# Nanobody recognition of a Bacillota NUDIX domain protein

Target, a NUDIX domain protein from Bacillota: MKFNRTLTATVYIVNKDKVLLHNHKKYNTIFPVGGHIEADELPHEAALREAYEESGLKVNLYNDEKQLDLGRVQQLPRPINLLLENIGHEQENIDFIYFATTDTLNLRPGRGESSEFYWLTKEEIISNEDIKPHIREMALRALEYLS

Starting nanobody, numbered sequentially along the chain: QVQLQESGGGLVMTGGSLRLSCAVSGRASGIYIMAWFRQAPGKEREFVSGMYMIGDDTYSADSVKDRFTISRDKTKNTVYLQMNSLKPEDTAVYYCAAIWWPGGKSLLSASSYNYWGQGTQVTVSS

A model of the two together, with the target as the first chain:
Amino acid sequence: MKFNRTLTATVYIVNKDKVLLHNHKKYNTIFPVGGHIEADELPHEAALREAYEESGLKVNLYNDEKQLDLGRVQQLPRPINLLLENIGHEQENIDFIYFATTDTLNLRPGRGESSEFYWLTKEEIISNEDIKPHIREMALRALEYLS
Amino acid sequence: QVQLQESGGGLVMTGGSLRLSCAVSGRASGIYIMAWFRQAPGKEREFVSGMYMIGDDTYSADSVKDRFTISRDKTKNTVYLQMNSLKPEDTAVYYCAAIWWPGGKSLLSASSYNYWGQGTQVTVSS
């Protein structure tokens, strides 16, 4: 028996003291924006695209690395974390986790999106029992890095 | 490496229009923000208008948002700034800038931008 694995990018978007999560009615869960990394797409490009398509926000990714000149080899901005997520039915996501900032709270969800979005403070994240442990940990760390 | 070259600056009368161009050469794939900044004599470089290359969404400083429009032509690898209803206060050196390497705090801040052109002078006379 063999797991099918896909690559995904996930973005915790911070503005001031709040992080963006949304409730997906189909799965009845609260999670950050994100989605599959497309063919020919770099992981950080997928992060930027998914954040924009799902929320309408323009974001700048957190990145504490210096840009290196590697000649013909091109350095990519690394994710803050990599998570292996079992999503059932012998399916797993290799999830590239990014933190990002945005200058505005104004949401413009893309066409076909059916989610209710929340800008949550640290206290709201801690007290919300519906947030899964890995999402809570990443959201709190995003606030720690970017607030 | 990415290289940016501005053109289209010049002298124009108050109320006139001008279109600046920024030719992008080198490895342009991966740039996700292009923007225009300007610097008037004795002042710091300030944000004017920018474009989020994913989805071509634009954003502008309040002082210019009704008069200046950023756009691009993907076939020519060129970004434009259309400047209408020009005022003497718009006199400045205009710079094209890009973000390839993220990590800045704000897309409105010059410190977030990794690549810069040499600048083109715009002078608005009365």

All structures and binding outcomes here are predictions, with no measured affinities behind them.

## Design 1: W101Y+P102L

With W101Y+P102L in CDR3, the modelled interaction gets stronger, and this design becomes the current lead. W101 lay along target N63, E65, Q67 and Q75 to P77. In a shifted pose, Y101 rests against target H44, L61 and P77 and hydrogen-bonds to N63. P102 also touched target L61 and P77, whereas L102 sits against N60 and pairs its backbone with that of L61. Leucine has the backbone NH that proline lacks, which may favor this pairing.

The shift reaches other binder residues. R27 leaves target Q74 for a salt bridge with E45, Y32 moves its hydrogen bond from target N60 to the V59 backbone, and the K105 backbone engages N60. Binder Y52 loses contact with target Y52. Neither mutation can be credited alone.

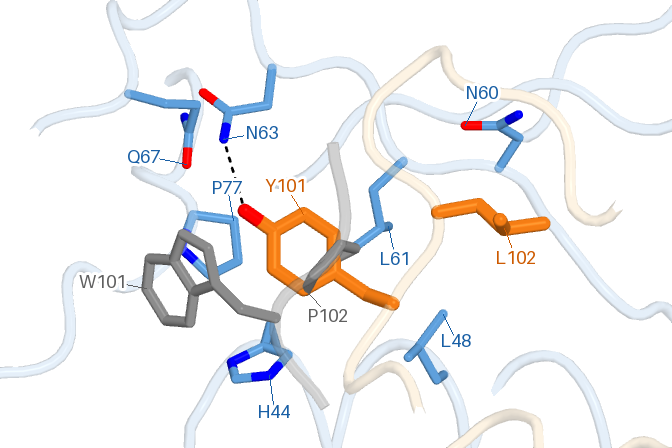
W101Y+P102L near target H44, N60, L61, N63 and P77, with the old binder laid onto the new pose, old side chains gray, new ones orange and target residues blue. Throughout, dashed lines are the polar contacts of just the one model drawn; the text counts only contacts that most of the models share.

## Design 2: W100R+L102Y

The CDR3 pair W100R+L102Y is computed to be strongly unfavorable, and no reliable binding geometry emerges. In the current lead, W100 leans on target Q74 and L102 adjoins N60 and L61. A charge at the first site or a rigid ring at the second could disturb the loop.

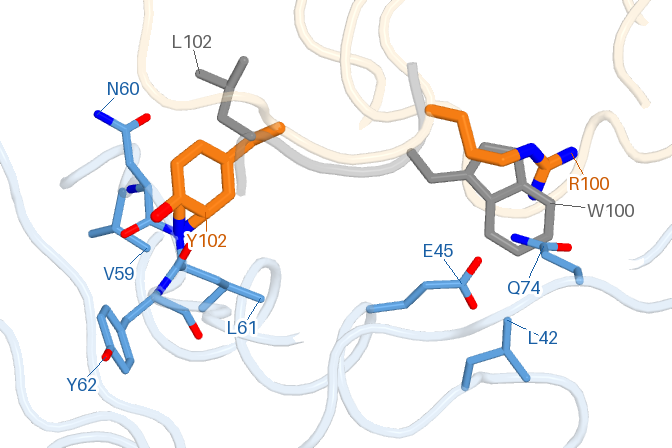
W100R+L102Y beside target N60, L61 and Q74.

## Design 3: Y101D+Y115S

Y101D+Y115S makes the modelled interaction much weaker, leaving the nanobody's placement uncertain. Binder Y115 only grazes target Q74, so Y101D is the likelier cause. A short, charged aspartate is a poor substitute for a ring lying against target H44, L61 and P77.

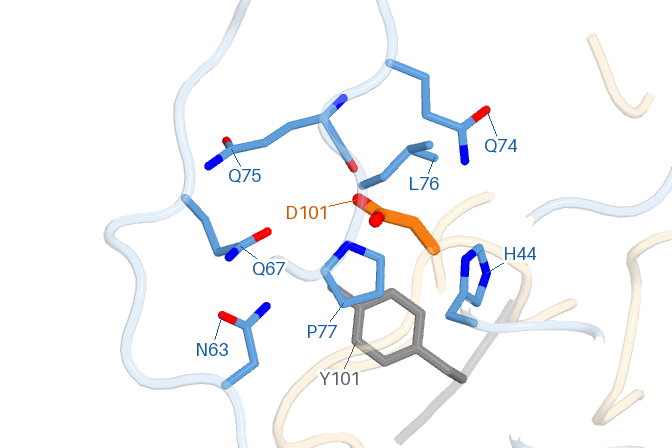
Y101D, laid onto the earlier design's pose, near target H44, N63 and P77.

## Design 4: W100Q+L107P

W100Q+L107P is computed to be favorable, and both CDR3 mutations pass into the current lead. Where W100 simply rested on target Q74, Q100 forms a hydrogen bond, plausibly because two amides offer each other matching donors and acceptors. Binder residue 107 has no persistent target contact before or after, though proline might help by stiffening the loop.

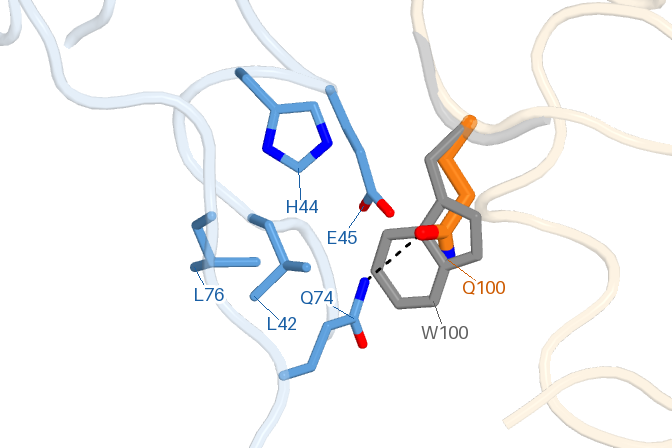
W100Q with target Q74 and nearby H44, E45 and L76.

## Design 5: Q100K+L102Y

Under Q100K+L102Y, predicted binding weakens sharply and the complex cannot be modelled with confidence. The glutamine it replaces hydrogen-bonds to target Q74, and lysine's side chain can only donate such bonds. L102Y again adds bulk beside target N60 and L61, so the two effects cannot be separated.

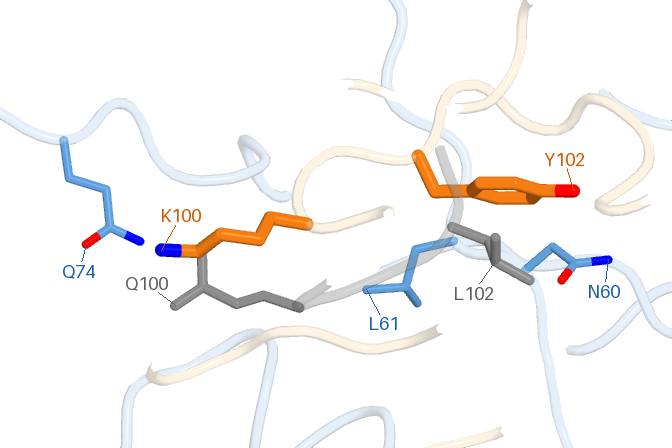
Q100K+L102Y near target N60, L61 and Q74.

## Design 6: G30L+Y101G

G30L+Y101G is computed to be highly unfavorable, with no dependable docking arrangement. Binder G30, in CDR1, only brushes target E45, and leucine adds a nonpolar group near that acid. Probably more costly, glycine at 101 removes both the ring that covers target H44, L61 and P77 and the hydroxyl available to N63.

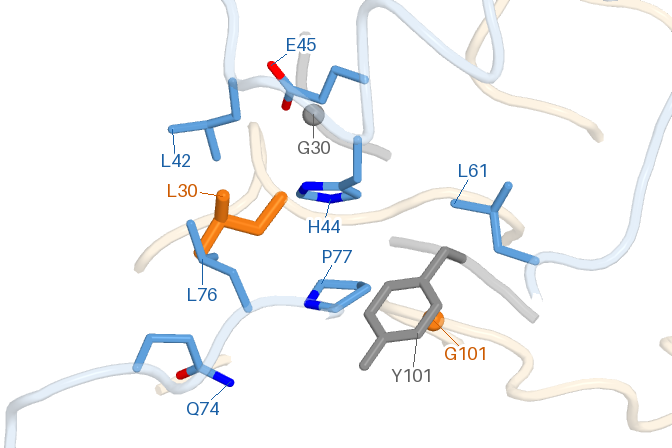
G30L+Y101G near target H44, E45, L61 and P77.

## Design 7: Y101H+L102R

The modelled interaction gets far weaker with Y101H+L102R, and the binding mode is unresolved. Histidine keeps a ring, but a smaller, more polar one that may not span target H44, L61 and P77 while reaching N63. Arginine puts a long, charged side chain where leucine met target N60.

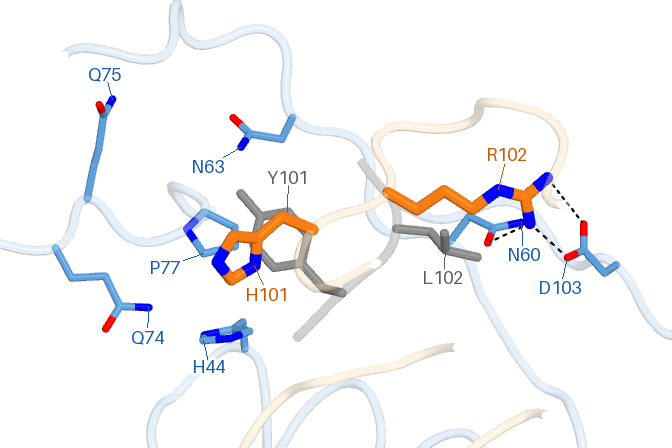
Y101H+L102R among target H44, N60, N63 and P77.

## Design 8: Y101W+L102Y

Y101W+L102Y is computed to be very unfavorable and yields no trustworthy pose. Tryptophan occupied binder position 101 at the start, but next to proline and in a different orientation on the target. Enlarging both neighbors may overcrowd the surface around target N60, L61 and P77.

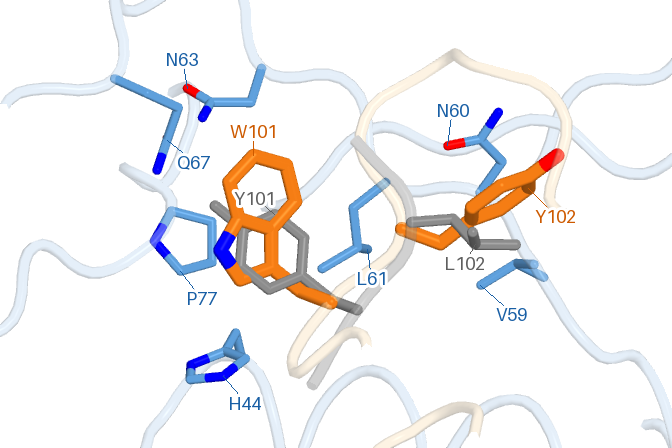
Y101W+L102Y by target H44, N60, L61 and P77.

## Design 9: I54L+L102P

With I54L+L102P, the modelled interaction becomes much weaker and its geometry unclear. I54L is a conservative CDR2 change next to target Y52. Restoring proline at 102 is more drastic, since it removes the NH available for backbone pairing with target L61.

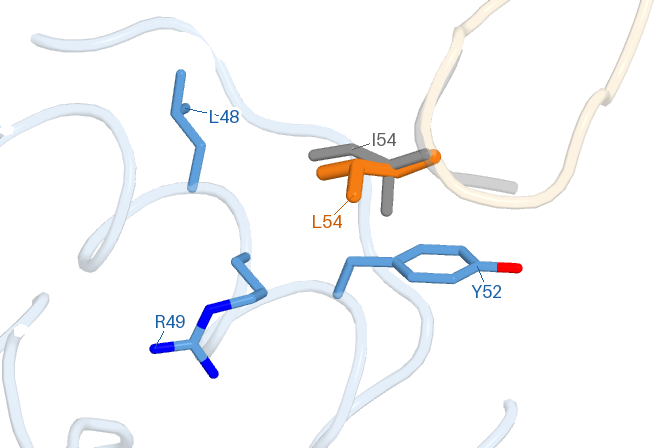
I54L next to target L48, R49 and Y52.

## Design 10: I54L+S112A

I54L+S112A is computed to be favorable and becomes the current lead. Leucine lies against the ring of target Y52, as isoleucine did, and CDR3 residue 112 has no lasting target contact in either form. The contacts therefore do not explain the gain. Because I54L is tolerated here, L102P is the probable liability in design 9.

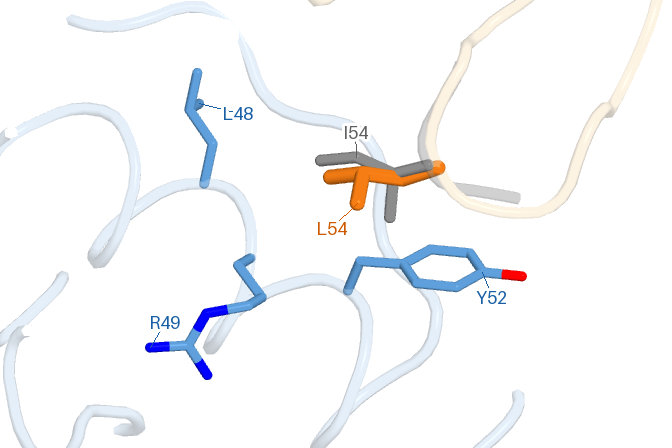
I54L alongside target Y52, with L48 and R49.

## Design 11: D57E+L102Y

D57E+L102Y greatly weakens the modelled interaction, and no convincing complex forms. Binder D57, in CDR2, makes a salt bridge with target K58, and glutamate retains the charge with a longer reach. That change is mild enough for suspicion to fall on the recurring tyrosine at 102.

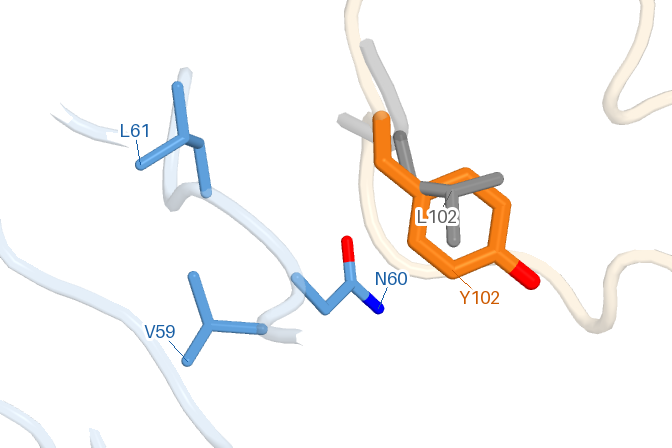
L102Y beside target V59, N60 and L61.

## Design 12: Y32H+L102G

For Y32H+L102G, the computed effect is strongly unfavorable, with the pose left in doubt. Binder Y32 covers target L48 and hydrogen-bonds to the V59 backbone, which the shorter histidine may not reach. Glycine at 102 gives up the side chain that met target N60 and may loosen the backbone facing L61.

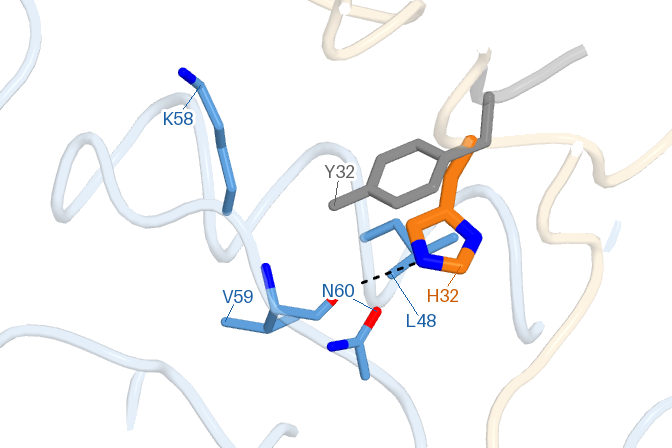
Y32H near target L48, K58 and V59.

## Design 13: Y101F+G103Y

The modelled interaction gets much weaker with Y101F+G103Y. F101 still contacts target H44, L61 and P77 but, lacking a hydroxyl, loses the hydrogen bond to N63. Binder Y103 keeps the backbone bond that glycine made to target N60, and it also touches N63 and hydrogen-bonds to Q67. Added contacts thus need not improve a design. The missing hydroxyl or strain from replacing glycine may outweigh them.

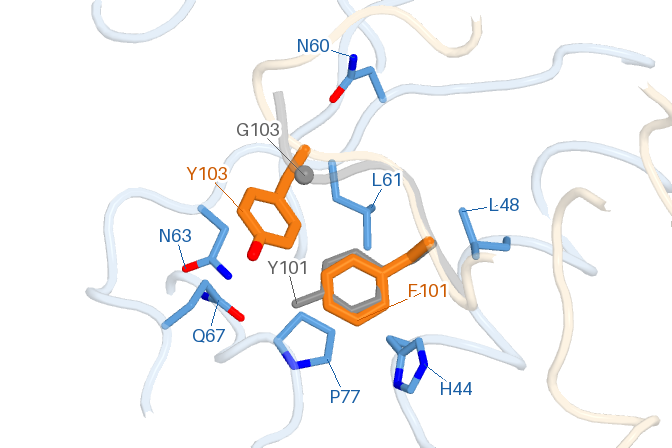
Y101F+G103Y with target H44, N60, L61, N63, Q67 and P77.

## Design 14: L102A+K105S

L102A+K105S is computed to be markedly unfavorable. A102 preserves both the contact with target N60 and the backbone pairing with L61. However, S105 lacks the backbone hydrogen bond that K105 made to N60, and binder G104 loses its bond to N60 too. Either mutation could have altered the loop shape that presents these backbone groups.

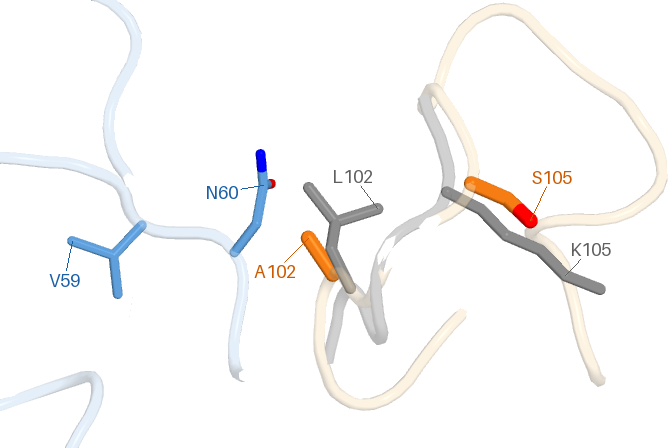
L102A+K105S near target V59 and N60.

## Design 15: Q100R+L102Y

Predicted binding is far weaker with Q100R+L102Y, and the nanobody finds no well-defined position. Arginine replaces the amide bonded to target Q74, while tyrosine again displaces the leucine beside N60 and L61. Every design carrying L102Y has fared this way, which implicates the ring, although it always comes with a second mutation.

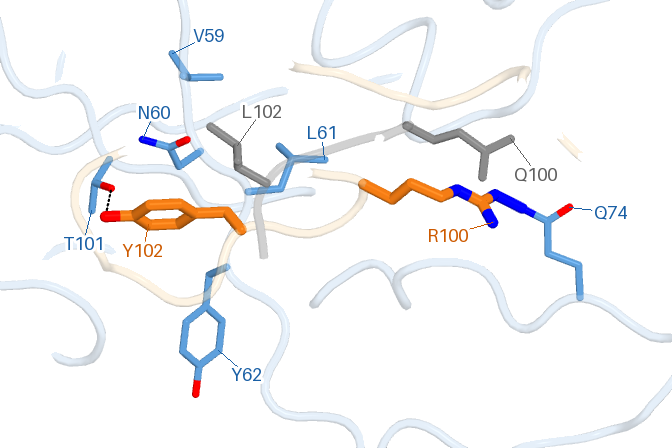
Q100R+L102Y around target N60, L61 and Q74.

## Design 16: Y32H+G103D

Y32H+G103D is computed to be severely unfavorable, again without a credible bound structure. Histidine puts the contacts of binder Y32 with target L48 and V59 at risk. Aspartate adds charge and restricts the backbone where binder G103 bonds to target N60. Either could be responsible.

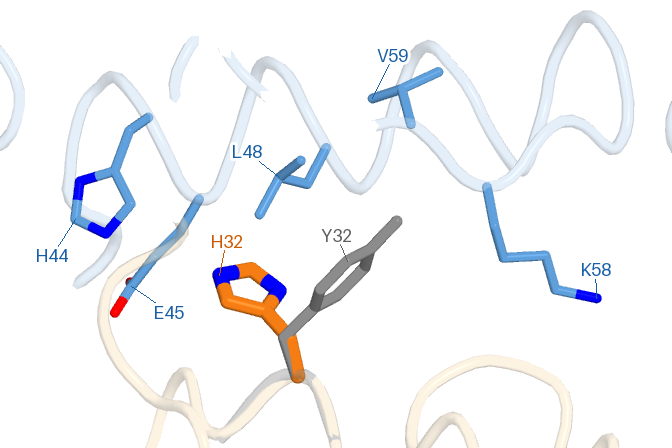
Y32H, laid onto the earlier design's pose, near target L48, K58 and V59.

## Design 17: G55S+G103L

With G55S+G103L, the modelled interaction gets weaker. In CDR2, S55 makes fuller contact with target Y52 than glycine did. Binder L103 touches target L61 but gives up the backbone bond to N60, and the bonds from binder Y101 to N63 and binder K105 to N60 also disappear. A side chain at 103 seems to distort the loop here, trading directional bonds for simple contact.

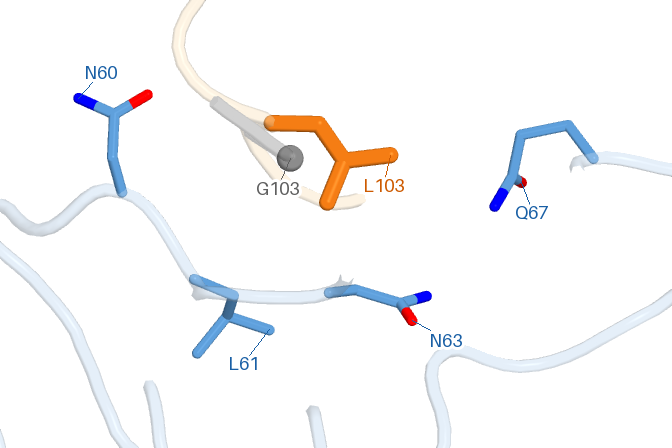
G103L among target N60, L61, N63 and Q67.

## Design 18: R27K+G30F

The CDR1 pair R27K+G30F is computed to be unfavorable. R27 hydrogen-bonds to the backbone of target D40, lies against L42 and forms a salt bridge with E45, whereas K27 holds no stable contact. Charge alone appears insufficient, perhaps because arginine's broad guanidinium can serve several partners at once. F30 settles against target E45 and L48, but may also crowd residue 27 away.

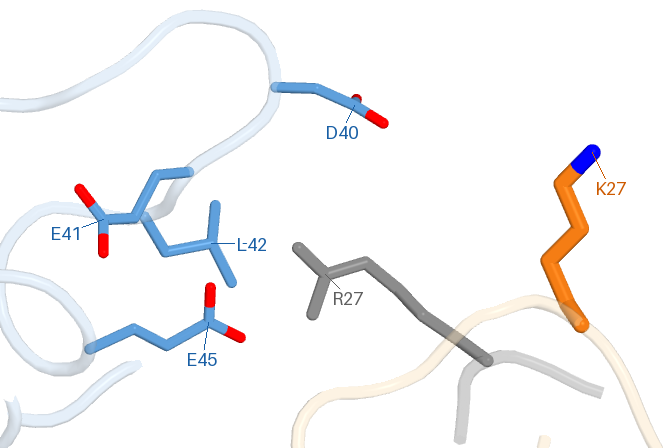
R27K near target D40, E41, L42 and E45.

## What the target wants from a binder

Design 10 is the best overall, carrying I54L+W100Q+W101Y+P102L+L107P+S112A. Its modelled interaction is much stronger than that of the starting nanobody, and its interface is predicted with confidence.

Final sequence: QVQLQESGGGLVMTGGSLRLSCAVSGRASGIYIMAWFRQAPGKEREFVSGMYMLGDDTYSADSVKDRFTISRDKTKNTVYLQMNSLKPEDTAVYYCAAIQYLGGKSPLSASAYNYWGQGTQVTVSS

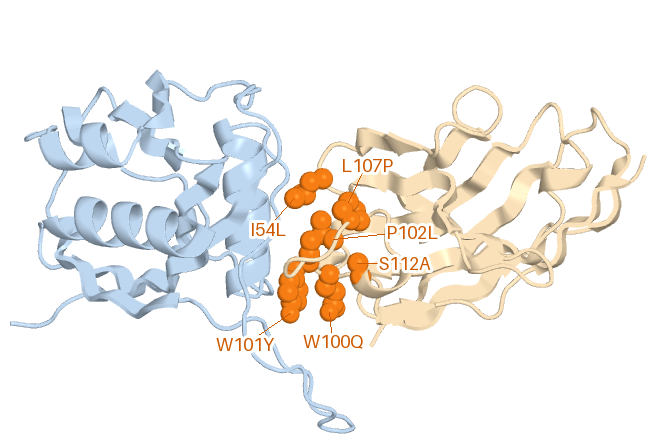
The whole final complex, with the target pale blue, the binder pale orange and side chains that differ from the start as orange spheres.

The predictions favor a CDR3 that fits closely along target N60 and L61. At binder position 101 they favor tyrosine, with a ring for target H44, L61 and P77 and a hydroxyl for N63. At 102 they favor leucine, a medium-sized aliphatic residue whose backbone can pair with L61. Binder G103, G104 and K105 offer backbone hydrogen bonds to target N60, and glycine at 103 seems to suit that shape. Position 100 does well with a neutral amide facing target Q74.

Around this core, the favored binder has R27 for target D40, L42 and E45, and Y32 for target L48 and the V59 backbone. In CDR2, nonpolar L54 meets target Y52, while the binder's aromatic Y52 and acidic D57 engage target K58.

The predictions argue against positive charge at 100, replacing Y101 or L102, adding a side chain at 103, and the seemingly conservative R27K and Y32H. Since every mutation came in a pair, these cautions are inferences. Across the series, preserving the hydrogen-bond network is favored over adding bulk for extra contact.